# Reshaping a nanobody against a Sulfolobaceae PIN domain protein

The target, a PIN domain-containing protein from Sulfolobaceae: MDNLLKFSGFNISSSGSTVDTLILLYPKLINLACLYIFNMFAVISPSAFGKLKEILGSNKNYKFVITTLGVSFAIKSGIDIDSALDRGVIVRAFSHKPPKVGNLPQYESEAIMVAFELNALLIAEDKDVINKAKELGVNAIPIEELLASS

The starting binder, a 124-residue nanobody: QVQLQESGGGLVQAGGSLRLSCAASGRTFRRYLMGWFRQAPGKEREFVAAVNLFDDKTYYADSVKGRFTISRDNAKNTVFLQMNSLKPEDTAVYYCAGIRRYVDEFYEENFDYWGKGTQVTVSS

Here is the predicted structure of the unmutated complex.
Amino acid sequence: MDNLLKFSGFNISSSGSTVDTLILLYPKLINLACLYIFNMFAVISPSAFGKLKEILGSNKNYKFVITTLGVSFAIKSGIDIDSALDRGVIVRAFSHKPPKVGNLPQYESEAIMVAFELNALLIAEDKDVINKAKELGVNAIPIEELLASS
Amino acid sequence: QVQLQESGGGLVQAGGSLRLSCAASGRTFRRYLMGWFRQAPGKEREFVAAVNLFDDKTYYADSVKGRFTISRDNAKNTVFLQMNSLKPEDTAVYYCAGIRRYVDEFYEENFDYWGKGTQVTVSS
């Protein structure tokens, strides 16, 4: 769910006239929060894991995201993912079906699909990953572009 | 705001061909699936063809299989419907449409983007 489009009857426990206004605006507040969060997410493709430290230290105000298959790839490849997790990187999965985007490996496919779902920036090093993401309407940039625009 | 614009409609004799184009105006937008619907006068709008942009799998209504071909340009913002062996019953307004989000199966209500339509008239 890249949007919070369905609103529940979830009730805010506060009461009073101010609460009445908040209850009436609650669905809109959730939509604003989701829109803000989506604009602030950046998914890091496994192709960019060689520069995780530089990405996480870039002074960009992003909520950085890696995927569960990305974590598995990092462990198998001997890449230090624990320091990224300590720095508050969010881990997301694409859980509906095995990720598949073109001919890309599943760990790169999951990165694109999560970025697509979150309406997020995708940071990648592999040109095939970047090009395929762009074909799907995902905003994808190489590491150099992220760092140069800081 | 994403806007879809169809072109290539017109009048053609039965057995003829037309190629419809669907272009998106505005900024790059997320697209899971792009397709075509059509609506004849007094009838409900019906599915014609679609292409999944993730895996390039194509889908066709039974009434158009073998005659129509959906494709897309490497420019990424244009989808085509090549219509061959046209019949009078293909006469309709043709709408380009798109699904914004991932869905496991797609139905008409999943389509978020719609064009204004282009008239196709097939004379006998």
């Amino acid at each position: 769910m890249d949007n919070l489009l369905k609103f529940s009857g979830f009730n805010i426990s506060s009461s009073g006239s101010t609460v009445d206004t908040l209850i009436l605006l609650y669905p809109k507040l959730i939509n604003l929060a989701c829109l803000y969060i989506f604009n602030m997410f950046a998914v890091i493709s496994p192709s960019a894991f060689g520069k995780l430290k530089e990405i996480l230290g870039s002074n960009k105000n992003y909520k950085f995201v890696i995927t569960t298959l990305g974590v598995s790839f990092a462990i198998k490849s001997g890449i230090d993912i624990d320091s990224a997790l300590d720095r508050g990187v969010i881990v997301r999965a694409f859980s509906h079906k095995p990720p598949k985007v073109g001919n890309l490996p599943q760990y790169e496919s999951e990165a694109i699909m999560v970025a697509f779902e979150l309406n997020a920036l995708l940071i990648a090093e592999d040109k095939d990953v970047i090009n395929k993401a762009k074909e799907l309407g995902v905003n994808a940039i190489p590491i150099e572009e992220l760092l140069a625009s800081s | 705001q994403v806007q879809l614009q169809e072109s290539g409609g017109g009048l053609v004799q039965a057995g003829g061909s037309l190629r419809l184009s669907c272009a998106a105006s505005g900024r790059t937008f997320r697209r899971y699936l792009m397709g075509w619907f059509r609506q004849a006068p007094g009838k409900e709008r019906e599915f014609v063809a679609a292409v999944n942009l993730f895996d390039d799998k194509t889908y066709y209504a039974d009434s158009v299989k073998g005659r129509f071909t959906i494709s897309r340009d490497n420019a990424k913002n244009t989808v085509f419907l090549q219509m061959n062996s046209l019949k009078p019953e293909d006469t309709a307004v043709y709408y380009c449409a798109g699904i914004r989000r991932y869905v496991d199966e797609f139905y008409e209500e999943n389509f978020d983007y719609w064009g204004k339509g282009t008239q196709v008239t097939v004379s006998s």

The site on the target combined helical residues, including M113, F116, K132, E135 and L136, with loop residues such as F94, H96, P99, V101 and G102. Numbering is sequential along each chain, without an antibody scheme. All structures and outcomes here were computed, and none was measured. Each mutant carried replacements in the nanobody and was compared with the working design, the best up to that point.

## 1. R31→P

In CDR1, R31 hydrogen-bonded to the backbone of target E135 and paired its own backbone with that of L136. Predicted affinity fell steeply, and no reliable binding mode emerged. Proline has neither arginine's donors nor a backbone NH, which probably disrupted this pairing.

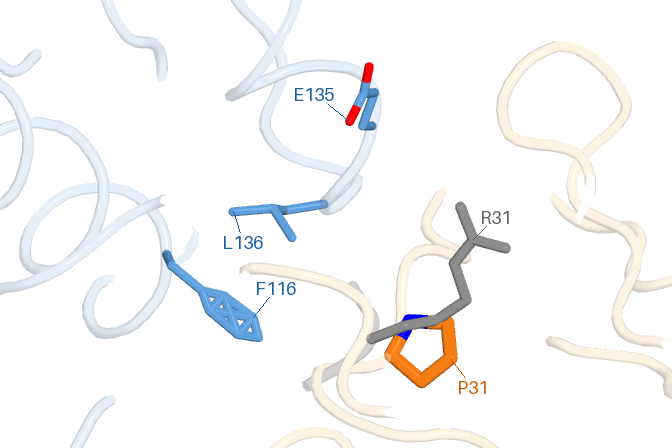
R31→P overlaid on the earlier pose near target F116, E135 and L136, with the old side chain gray, the new one orange and the target blue. Throughout, dashed lines are the polar contacts of just the one model drawn; the text follows the consensus of the predictions, so the two can differ.

## 2. R30→N + D104→E

R30 lay against target F116 and N119 and hydrogen-bonded to the F116 backbone, while D104 in CDR3 grazed H96 and K97. Predicted affinity fell, with the docking left uncertain. Asparagine may have lacked the reach, though either replacement could have been responsible.

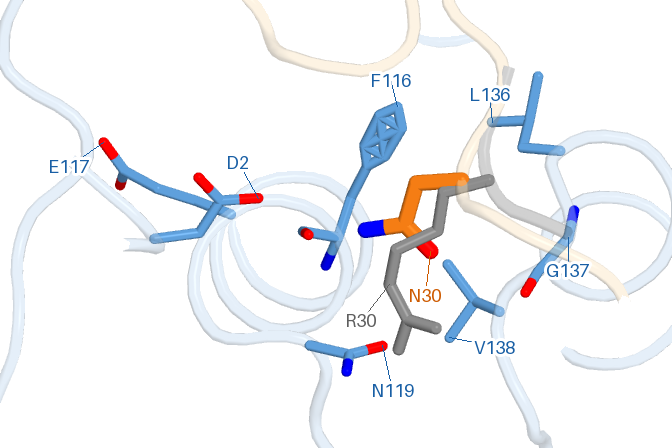
R30→N overlaid on the earlier pose near target F116, N119 and G137.

## 3. L53→Y + Y102→L

L53 in CDR2 made a backbone hydrogen bond to target K132; Y102 in CDR3 rested on F94, H96 and M113. The pair brought a large fall in predicted affinity and no convincing complex. Crowding at 53 and the lost ring at 102 were both plausible causes.

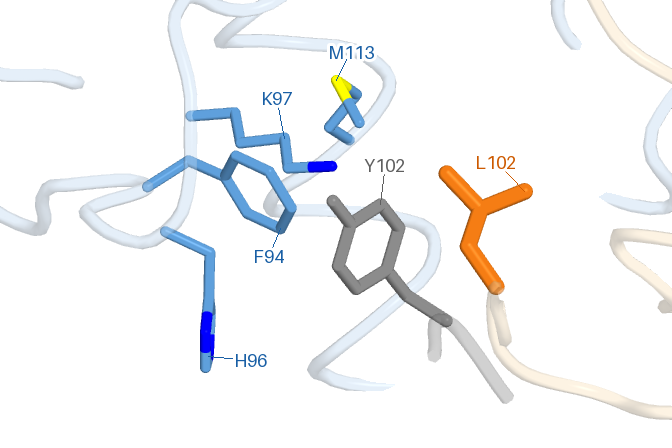
Y102→L overlaid on the earlier pose near target F94, H96 and M113.

## 4. R30→P

This replaced only the arginine that met target F116 and N119. Predicted affinity fell. Proline still touched F116, but the hydrogen bond and the N119 contact disappeared, suggesting that arginine's length and polar tip mattered.

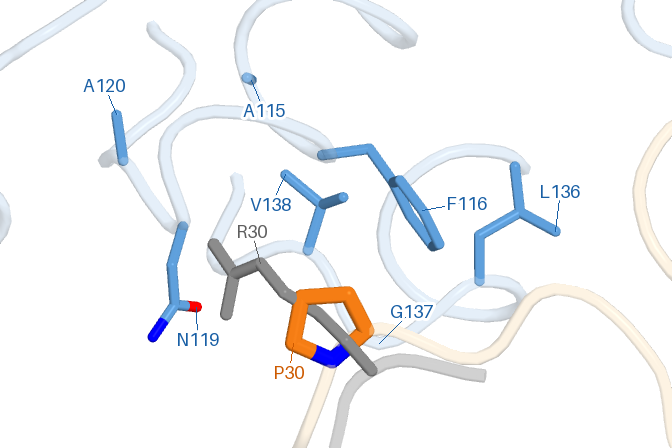
R30→P beside target F116, N119 and L136.

## 5. Y102→P

The tyrosine covering target F94, H96 and M113 was exchanged on its own. Predicted affinity dropped sharply, and the nanobody could not be placed reliably. Proline probably covered too little of this patch and may also have distorted CDR3.

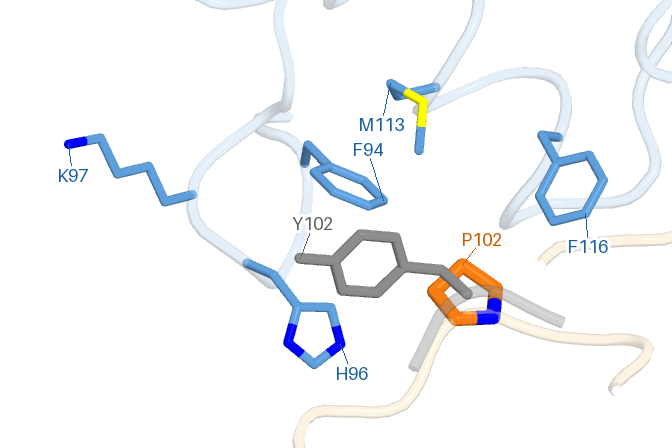
Y102→P beside target F94, H96 and M113.

## 6. R31→V + L53→R

Both original residues made hydrogen bonds, R31 to target E135 and L136, and L53 to K132. A large fall in predicted affinity followed, without a trustworthy pose. Valine offers no side-chain donor, and arginine may have been repelled by K132; the two effects could not be separated.

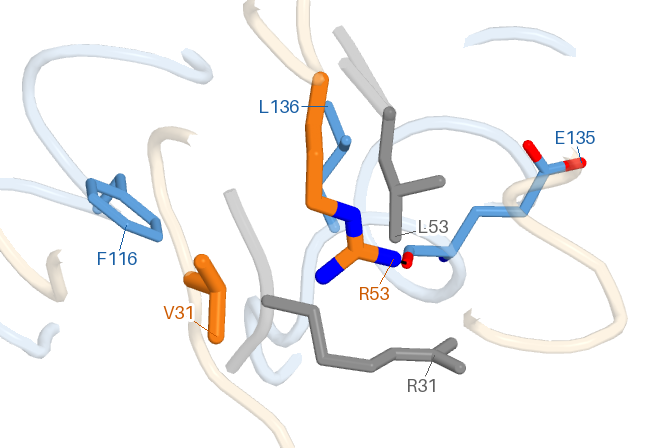
R31→V + L53→R near target F116, E135 and L136.

## 7. Y102→P + D104→E

Y102 sat on target F94, H96 and M113, with D104 just brushing H96 and K97. Predicted affinity fell, though less than with the proline alone. Neither mutant docked convincingly, so this was weak evidence that glutamate compensated.

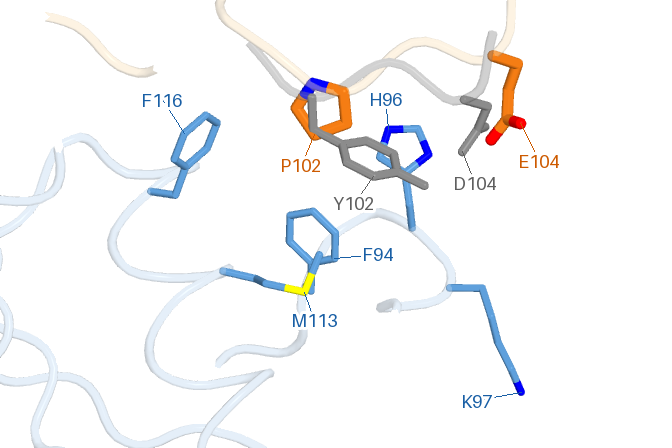
Y102→P + D104→E near target F94, H96 and K97.

## 8. R30→F + F54→H

R30 contacted target F116 and N119. F54 in CDR2 nestled among V101, M113, F116 and L136, its backbone bonded to that of G102. Predicted affinity fell heavily, leaving no dependable pose. Phenylalanine removed a hydrogen-bond donor and histidine brought polarity to a greasy patch; either might have hurt.

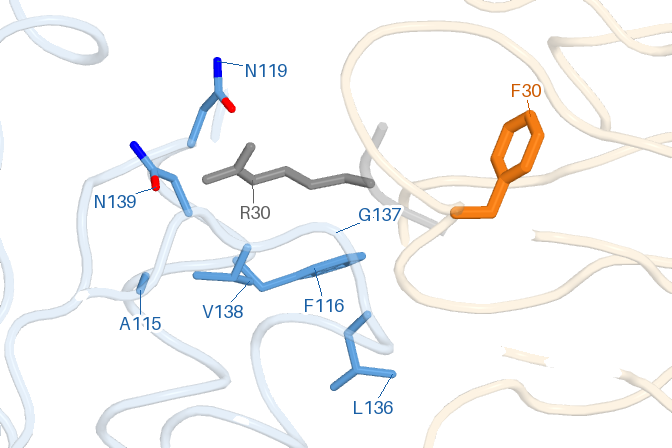
R30→F overlaid on the earlier pose near target F116, N119 and L136.

## 9. F54→M + R100→K

F54 occupied that hydrophobic patch, and R100 in CDR3 formed a salt bridge with target D2. Predicted affinity rose, and this became the working design. In a shifted pose, M54 contacted target V101 and M113 and kept the G102 bond, while K100 lost the bridge and only grazed F116. Methionine's flexibility may have eased the fit, but the contacts did not explain the gain or assign it to either replacement.

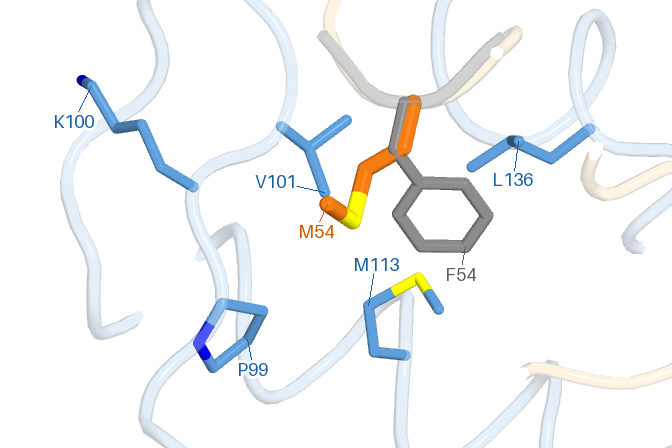
F54→M near target P99, V101 and M113, with the old binder overlaid on the new pose.

## 10. F106→H + Y107→M

Neither of these CDR3 aromatics touched the target consistently. Predicted affinity fell steeply, and the binding mode became uncertain. No lost contact accounted for this; one or both rings may have supported the loop's shape.

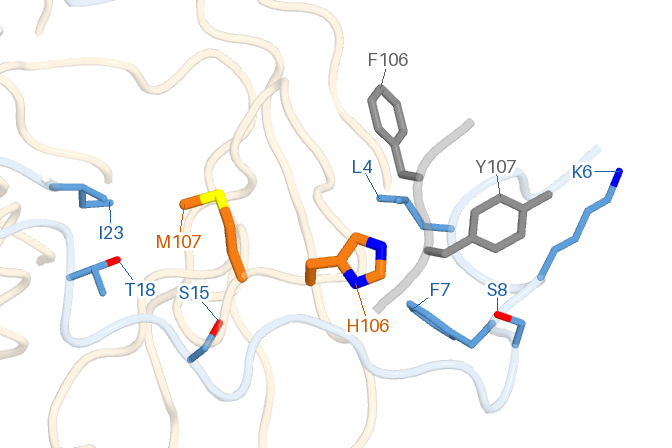
F106→H + Y107→M overlaid on the earlier pose, with target L4, F7 and I23.

## 11. Y32→I

By now Y32 in CDR1 only skimmed target F116 and L136. With isoleucine, predicted affinity rose, and the replacement joined the working design. I32 settled against F116 as the pose moved. Binder M54 traded target V101 for L136, and binder Y102 regained M113. The smaller, branched side chain probably let the neighbouring loops seat better.

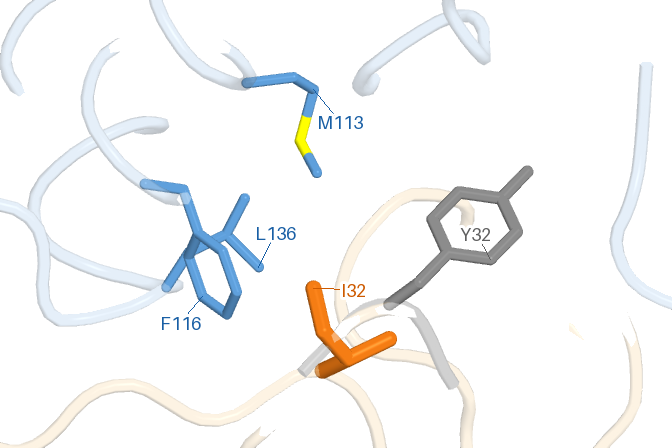
Y32→I beside target M113, F116 and L136.

## 12. I32→L + M54→E

I32 leaned on target F116, while M54 contacted P99, M113 and L136 and bonded to the G102 backbone. The fall in predicted affinity was large, and no credible complex formed. Burying a carboxylate among nonpolar residues was the likelier cause, although leucine was not tested alone.

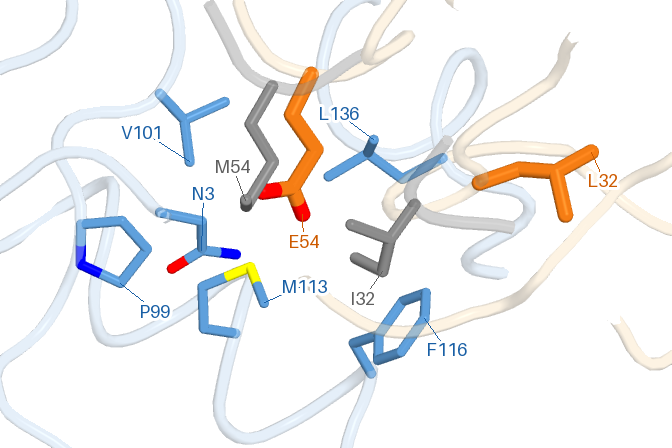
I32→L + M54→E overlaid on the earlier pose near target M113, F116 and L136.

## 13. L53→R + D56→S

L53 now made only glancing contact with target E135 and L136, as did D56 with K132. Predicted affinity plunged, with no reliable docking. Both replacements made CDR2 more positive, which may have suited the nearby lysine poorly.

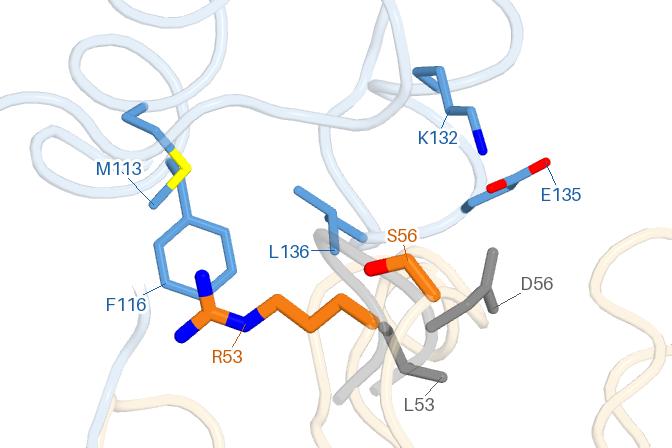
L53→R + D56→S overlaid on the earlier pose near target K132, E135 and L136.

## 14. Y102→M + F111→W

Y102 spanned target F94, H96, P99 and M113, whereas F111 in CDR3 had no consistent partner. Predicted affinity fell. The pose shifted, M102 retained only H96, and W111 found no lasting contact. Losing the broad ring seemed the likelier reason, though tryptophan could have altered the loop.

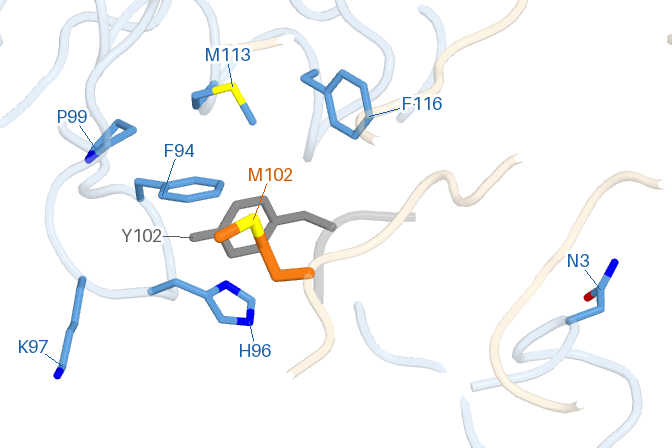
Y102→M beside target F94, H96, P99 and M113.

## 15. L53→I + D104→K

L53 lightly touched target E135 and L136, and D104 was at the fringe of H96. Predicted affinity rose, and both replacements were kept. In the adjusted pose, I53 fitted against E135 and L136 and made a backbone hydrogen bond to K132, while K104 had no stable partner. This pointed to isoleucine's shape, without isolating it.

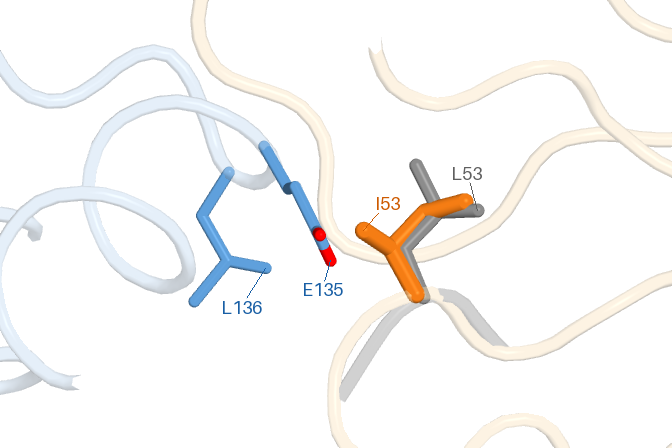
L53→I beside target E135 and L136.

## What this target wants

The best design carried Y32→I + L53→I + F54→M + R100→K + D104→K. Its interface was confidently modelled, and its predicted affinity lay far above the start.

Its sequence: QVQLQESGGGLVQAGGSLRLSCAASGRTFRRILMGWFRQAPGKEREFVAAVNIMDDKTYYADSVKGRFTISRDNAKNTVFLQMNSLKPEDTAVYYCAGIKRYVKEFYEENFDYWGKGTQVTVSS

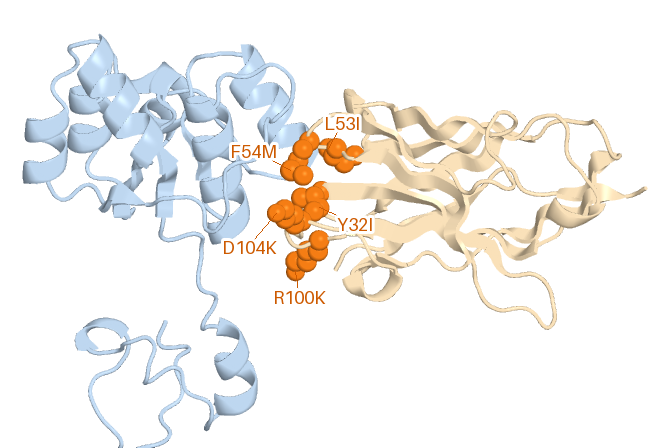
The whole final complex, with the target pale blue, the binder pale orange and the changed side chains as orange spheres.

The predictions favored arginines at binder positions 30 and 31, hydrogen-bonding to the target backbone at F116 and E135. Beside these they favored aliphatic side chains: I32 on target F116, I53 on E135 and L136, and M54 on P99, M113 and L136. Of these three, only I32 was tested alone. Position 102 did best as tyrosine, spread across target F94, H96, P99 and M113.

At the polar rim of the final model, binder D56 formed a salt bridge with target K132. Framework R72, though close to that lysine, bridged to target E135, which also hydrogen-bonded to binder N74.

The predictions argued against proline at binder positions 30, 31 and 102. More tentatively, since the evidence came from paired replacements, they disfavored tyrosine or arginine at 53, histidine or glutamate at 54, and removing the aromatics at 106 and 107.